# A minibinder along the edge strand of a bacterial zinc regulator

The only tryptophan in the target, a bacterial zinc-specific metallo-regulatory protein, sits on a short helix near an exposed β-strand. The first strand of a 75-residue minibinder paired with that edge. All structures and binding effects described here were computed, and none was measured at the bench.

Target sequence: MERSTRQRQAIRDTLREADRPLSPGEILEHARQQVPGLGIATVYRTINALVEEGSVVVVDLPGEAARYEMAGKQHHHHFHCTSCGKVFELMACPGDLSWLAPPGFRAERHEIVLYGSCPDCPGA

Starting binder: SNNQLIRINIELLPKGKVKIEIKFFVNGKQVGKPIKYEARYEFDKERDMYYVELINKEKGKSAKFYLPNPFIKKQ

Backbone model:
Amino acid sequence: MERSTRQRQAIRDTLREADRPLSPGEILEHARQQVPGLGIATVYRTINALVEEGSVVVVDLPGEAARYEMAGKQHHHHFHCTSCGKVFELMACPGDLSWLAPPGFRAERHEIVLYGSCPDCPGA
Amino acid sequence: SNNQLIRINIELLPKGKVKIEIKFFVNGKQVGKPIKYEARYEFDKERDMYYVELINKEKGKSAKFYLPNPFIKKQ
Repeated sequence: MERSTRQRQAIRDTLREADRPLSPGEILEHARQQVPGLGIATVYRTINALVEEGSVVVVDLPGEAARYEMAGKQHHHHFHCTSCGKVFELMACPGDLSWLAPPGFRAERHEIVLYGSCPDCPGA
Repeated sequence: SNNQLIRINIELLPKGKVKIEIKFFVNGKQVGKPIKYEARYEFDKERDMYYVELINKEKGKSAKFYLPNPFIKKQ
């Protein structure tokens, strides 16, 4: 297996196995278990390529650095811990929120982000 | 085109206070002014869960957004 293919697979596996969206630094840390020489620049290039091809999605957090997760996951929302910076998946959904749109519009998509402190930040 | 999105930010604050900001987007561009309001999360005893209400005052509609207990600290 070519080195670039191994690097891409390690990054993809890291995201696939994650139970939450990850930062590039978190991806690097975990993917280095498979590819010890992996560098942060390769992580950024690979993530960008995976996003462009649609297999990874960006989790946009207003005013925060991006996080990344596999595409095709079940509909979910996000919790951003302002204490440790981790982002978590929230599977709770209030259902249809199209009625929140201005008159004359129907927004069939919604994104919810909670900001707060996660349960066990100290010394985790 | 037709990509319409509602983005909701909920900031959890001390003493059960929350700040809610609702933005509406068409094709990635924000349309209209954000709806901003403050509320408190409330406890649903039957579900053993906290929730906040998402509200459209003009339409007289609301919905409860139940908050996962591990992420909500008791005040």

Replacements always refer to the binder, and each step was compared with the working design, the best up to that point.

## The paired strand and neighbouring helix

Step 1 was F24Y+I55V+E58D. Binder Phe24 lay against target Ala101, Pro102, Phe105 and Ala107, while Ile55 and Glu58 only grazed the target. The variant ranked about level and was not kept. Tyr24 had the same partners, suggesting room for a hydroxyl.

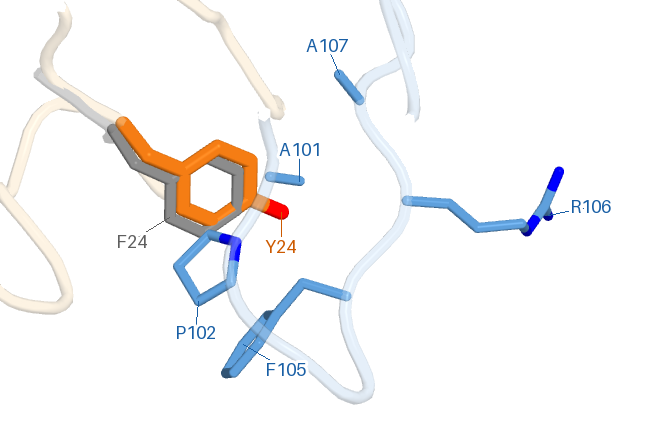
F24Y beside target Ala101, Pro102, Phe105 and Ala107, with the old side chain gray, the new one orange and the target blue. These views use one predicted model apiece and draw its polar contacts as dashes; only those that persist from model to model count as bonds in the text.

Step 2, I8F+I10W, changed binder residues that paired with the target backbone and touched its Ile112 and Leu114, respectively. It was predicted to bind far worse. Both rings found hydrophobic partners and the backbone bonds survived, but binder Ile6 and Ile22 lost contacts. The added bulk probably displaced neighbouring packing.

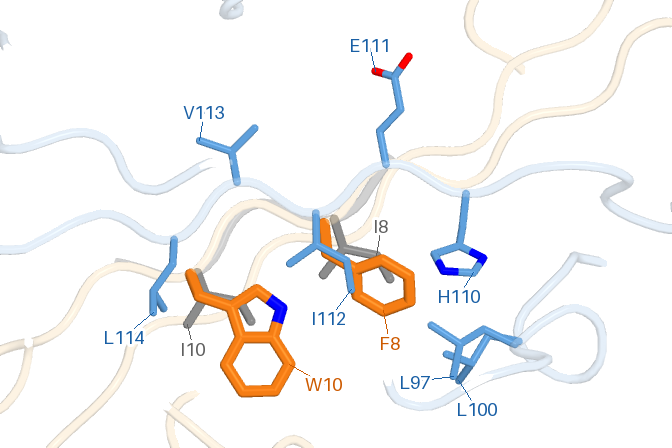
I8F and I10W near target Leu97, Leu100, Ile112 and Leu114.

In step 3, N3D+I6R, binder Asn3 had hydrogen-bonded to target Arg109, and Ile6 had nestled among target Ser98, Leu100, Ala101, Ala107 and His110. The pair ranked lower. Asp3 formed a salt bridge with Arg109, while Arg6 bonded to the target's Leu97 backbone but left Leu100 and Ala101. A charge in this largely nonpolar spot was the likelier cost.

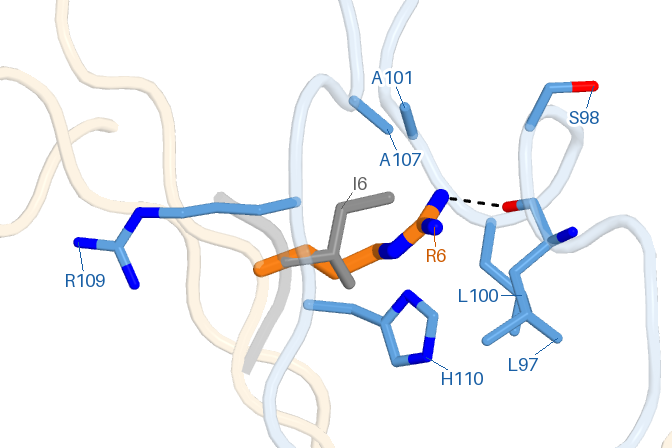
I6R among target Leu97, Leu100, Ala107 and His110.

Step 4, L5I+I6T, altered Ile6 together with Leu5, which rested on target Arg109, His110 and Glu111. It was predicted to weaken binding. Ile5 lost His110, and Thr6 packed only against target Leu100, so thinner packing at either position could have been responsible.

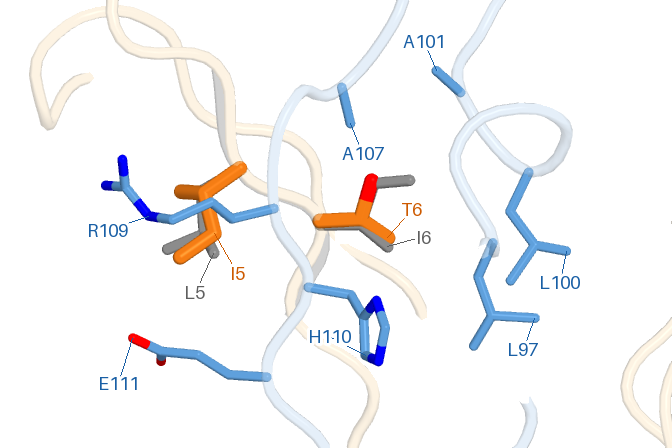
L5I and I6T near target Leu100, Arg109, His110 and Glu111.

Step 5 combined L12M+F24G+I55Y. Binder Leu12 touched target Leu114, Phe24 covered the patch around target Pro102, and Ile55 was peripheral. Predicted binding was essentially unchanged, and the working design stayed. Met12 preserved its contacts, whereas Gly24 gave up nearly all packing. The ring seemed dispensable here, perhaps because binder Ile35 now reached Pro102.

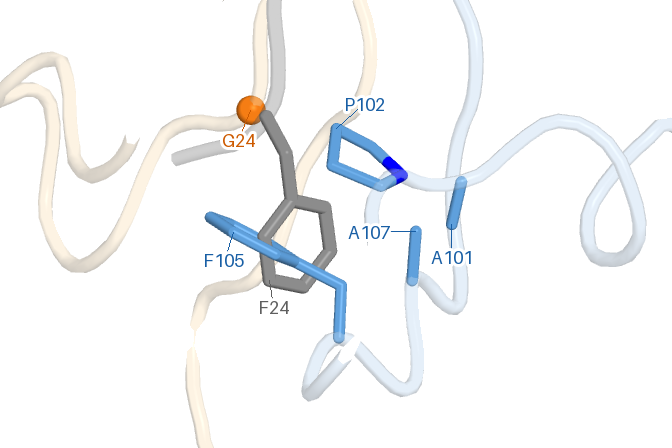
F24G opposite target Ala101, Pro102, Phe105 and Ala107.

## The strand's centre and the binder's ends

Step 6 was N3D+I8V+K74N. Binder Asn3 bonded to target Arg109, Ile8 touched target Ile112, and Lys74 had no stable partner. The variant was predicted to bind better and became the working design. Asp3 made its salt bridge, Val8 retained packing and strand pairing, and Asn74 hydrogen-bonded to the backbone of target Ser117 and Cys118. Polar anchors at both ends plausibly helped, although no replacement was isolated.

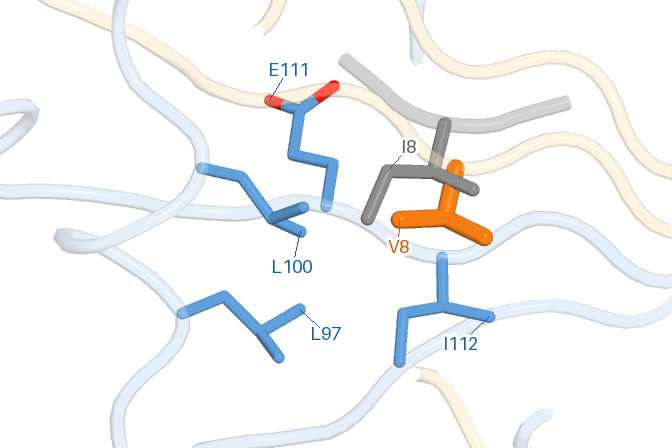
I8V near target Leu97, Leu100, Glu111 and Ile112.

Step 7 brought V8Y+Y37L+K64W. Binder Val8 sat on target Ile112, Tyr37 leaned on target Leu100, and Lys64 brushed target Pro94. This design was far inferior by the score. Tyr8 reached target Leu97, Leu100 and His110, but binder Ile6 lost Leu100, Leu37 scarcely touched it, and Trp64 found no partner. As in step 2, a ring at position 8 may have crowded its neighbours.

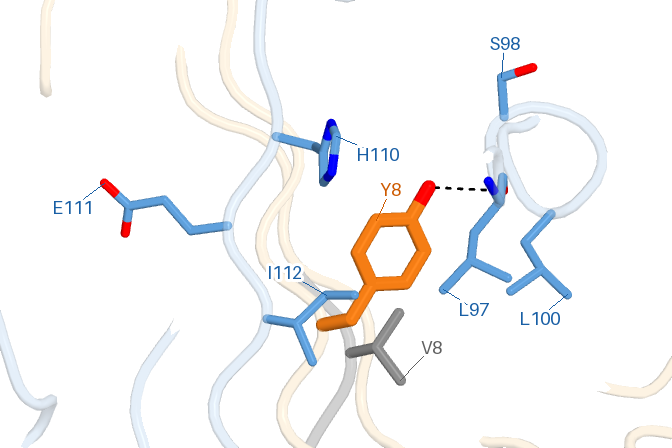
V8Y among target Leu97, Leu100, His110 and Ile112.

For step 8, N9L+P70K, binder Asn9 had touched target Tyr115, and Pro70 had skimmed target Pro119. The change was predicted to improve binding and was carried forward. Leu9 spanned target Pro62, Val113 and Tyr115, while Lys70 remained marginal. Covering that nonpolar patch was the likely benefit, though removing proline from the binder's helix may also have mattered.

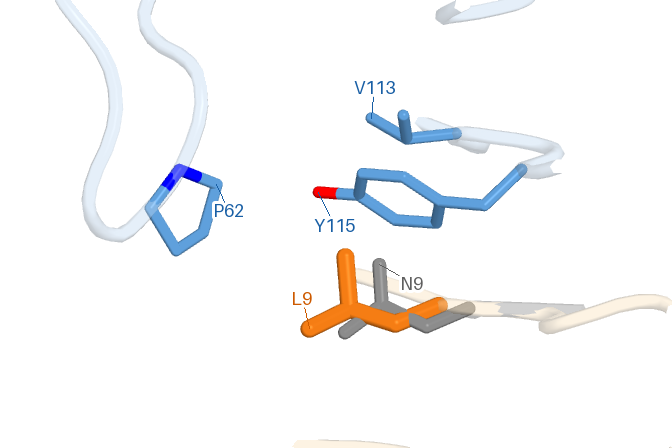
N9L beside target Pro62, Val113 and Tyr115.

## The aromatic patch and the paired strand

Step 9 was I6T+F71M. Binder Ile6 now touched target Leu97 and Ala107, and Phe71 lay against target Phe79, Phe88, Leu90 and Pro119. It ranked about the same and was set aside. Thr6 contacted target Leu100, and Met71 kept Phe79 and Pro119. Threonine at position 6 was thus tolerable in this background, and flexible, nonpolar methionine apparently stood in for the ring.

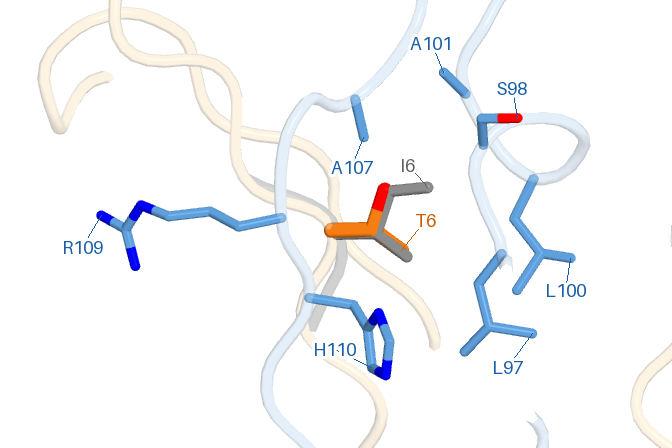
I6T near target Leu97, Leu100 and Ala107.

Step 10, L12V+F71D, replaced the same Phe71 and the Leu12 that touched target Leu114. It was predicted to impair binding severely. The binder shifted, Val12 kept only its backbone bond to target Tyr115, and Asp71 had no lasting contact. A carboxylate likely suited the aromatic patch poorly, and shortening position 12 may have added to the loss.

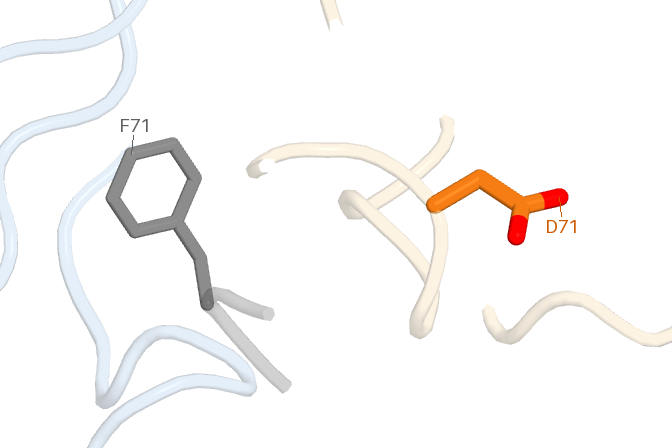
F71D, with the earlier binder superimposed on the new model.

In step 11, R7H+V8A+L54V, binder Arg7 had formed a salt bridge with target Glu111 and touched target Pro62. Val8 and Leu54 had contacted target Ile112 and Pro94, respectively. The variant ranked far lower. It bound in a different orientation in the model, with His7 and Val54 disengaged and Ala8 no longer paired. Losing charge and packing together probably undermined the strand.

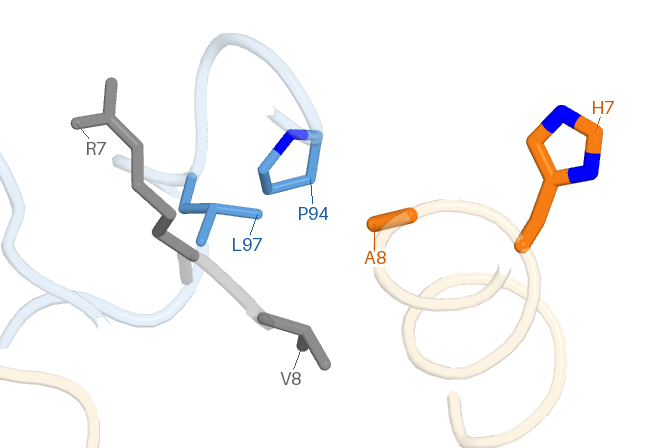
V8A and R7H with target Pro94 and Leu97, the earlier binder superimposed.

Step 12 was I10S+I55F. Binder Ile10 paired with target Val113 and Tyr115 and covered target Leu114, whereas Ile55 hardly reached the target. Predicted binding was much worse. Neither new residue held a contact, and the binder slid until its Lys19 paired with Tyr115. Position 55 had tolerated valine and tyrosine, so small, polar Ser10 was the stronger suspect.

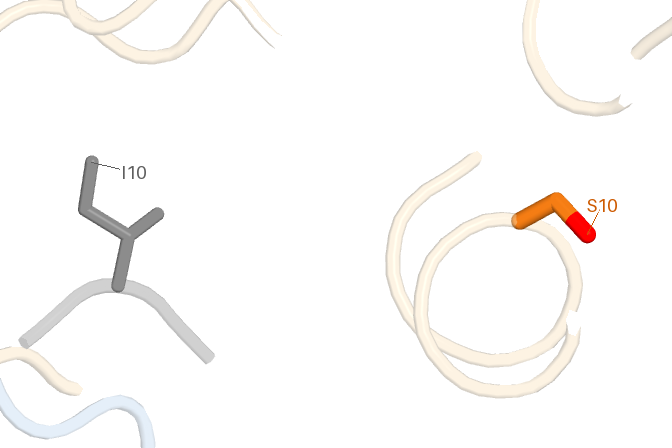
I10S, with the earlier binder superimposed on the new model.

Step 13, R7K+V8F+L54M, revisited the binder residues that met target Glu111, Ile112 and Pro94. It was predicted to weaken binding greatly. The binder docked differently, and none of the new side chains engaged steadily. Retaining the positive charge was not enough, and the bulk of Phe8 may have obstructed pairing.

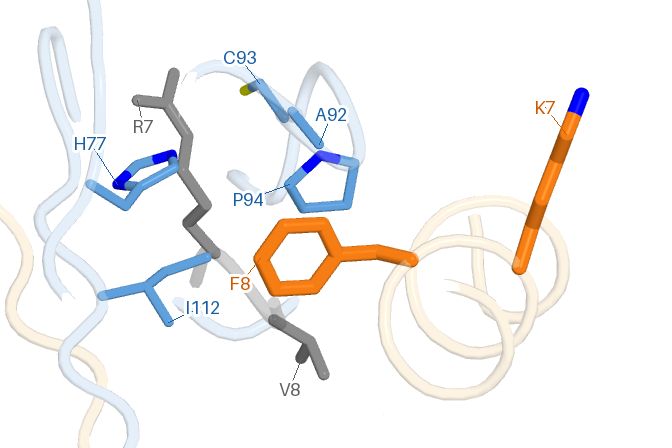
V8F and R7K with target Ala92, Pro94 and Ile112, the earlier binder superimposed.

Step 14 introduced F71I+Q75Y. Binder Phe71 occupied the aromatic patch, while Gln75 touched target Gly116 and bonded to the target's Ser117 backbone. The result was inferior by the score. Ile71 kept target Phe79, Phe88 and Leu90 but lost Pro119, and Tyr75 made no stable contact. Either the shorter reach or the missing hydrogen bond could explain the decline.

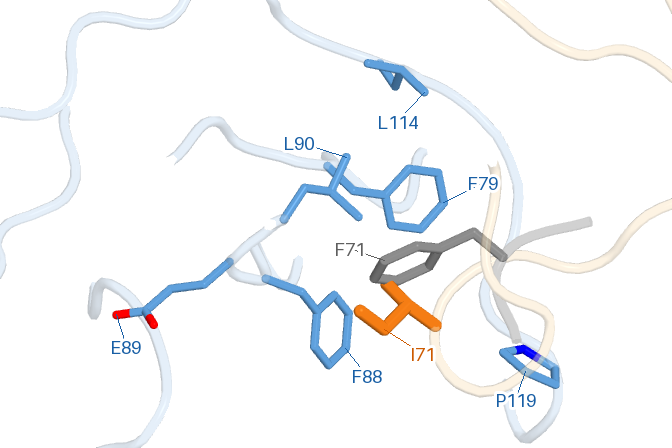
F71I against target Phe79, Phe88, Leu90 and Pro119.

## Around the target's tryptophan

Step 15 was V8N+K59V. Binder Val8 sat in the paired strand, and Lys59 hydrogen-bonded to the backbone of target Trp99 and Ala101. The design was predicted to bind far worse. The binder shifted, Asn8 lost contact, and Val59 only grazed Trp99. Asparagine is polar and a poor strand former, and valine's side chain cannot donate hydrogen bonds, so both may have contributed.

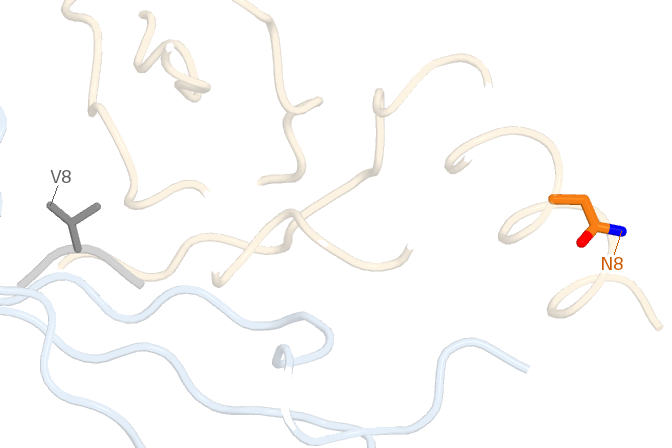
V8N, with the earlier binder superimposed on the new model.

Step 16 combined L9V+L54V+F65Y. Binder Leu9 covered target Pro62, Val113 and Tyr115, Leu54 touched target Pro94, and Phe65 packed on target Ala92, Cys93, Pro94 and Ile112. It ranked lower. Tyr65 retained its partners and added a hydrogen bond to the Ala92 backbone, Val54 moved to target Leu100, and Val9 kept only Tyr115. Reduced coverage at position 9 was a plausible cause, consistent with step 8.

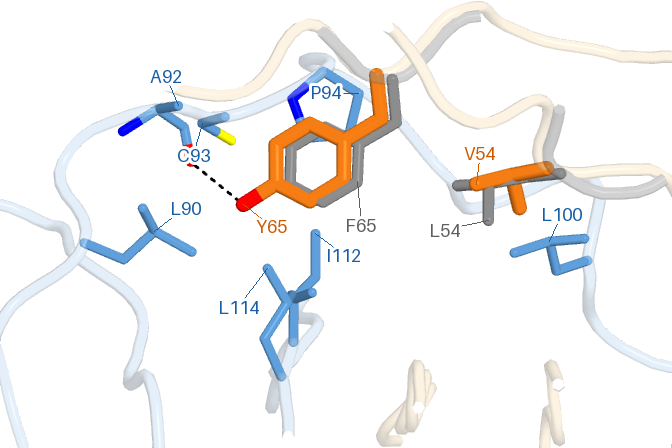
F65Y and L54V near target Ala92, Pro94, Leu100 and Ile112.

## The complex as a whole

The best design came from step 8 and carried N3D+I8V+N9L+P70K+K74N. It ranked far higher than the start, with a confidently predicted interface.

Final binder: SNDQLIRVLIELLPKGKVKIEIKFFVNGKQVGKPIKYEARYEFDKERDMYYVELINKEKGKSAKFYLPNKFIKNQ

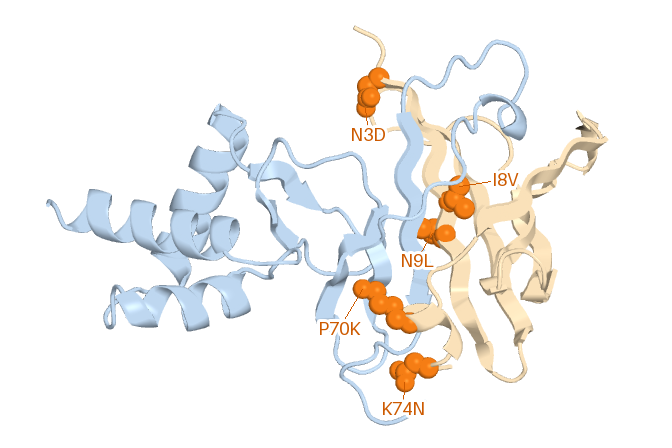
The final complex, with the target pale blue, the binder pale orange and side chains differing from the start as orange spheres.

The predictions favor a binder strand paired with the target from Arg109 to Tyr115. Its core needs compact, β-branched hydrophobic side chains: valine or isoleucine at binder position 8 against target Ile112, and isoleucine at 10 against target Leu114. On the other face, they favor Leu9 over target Pro62, Val113 and Tyr115, with Asp3 and Arg7 opposite target Arg109 and Glu111.

Beyond the strand, the models favor phenylalanine or possibly methionine at binder position 71, and hydrogen-bonding side chains at 59, 74 and 75 facing target backbone. Positions 24 and 55 appear permissive. Although replacements were never tested singly, the predictions argue against aromatic, very small or polar residues at 8 and 10, and against charges at 6 and 71.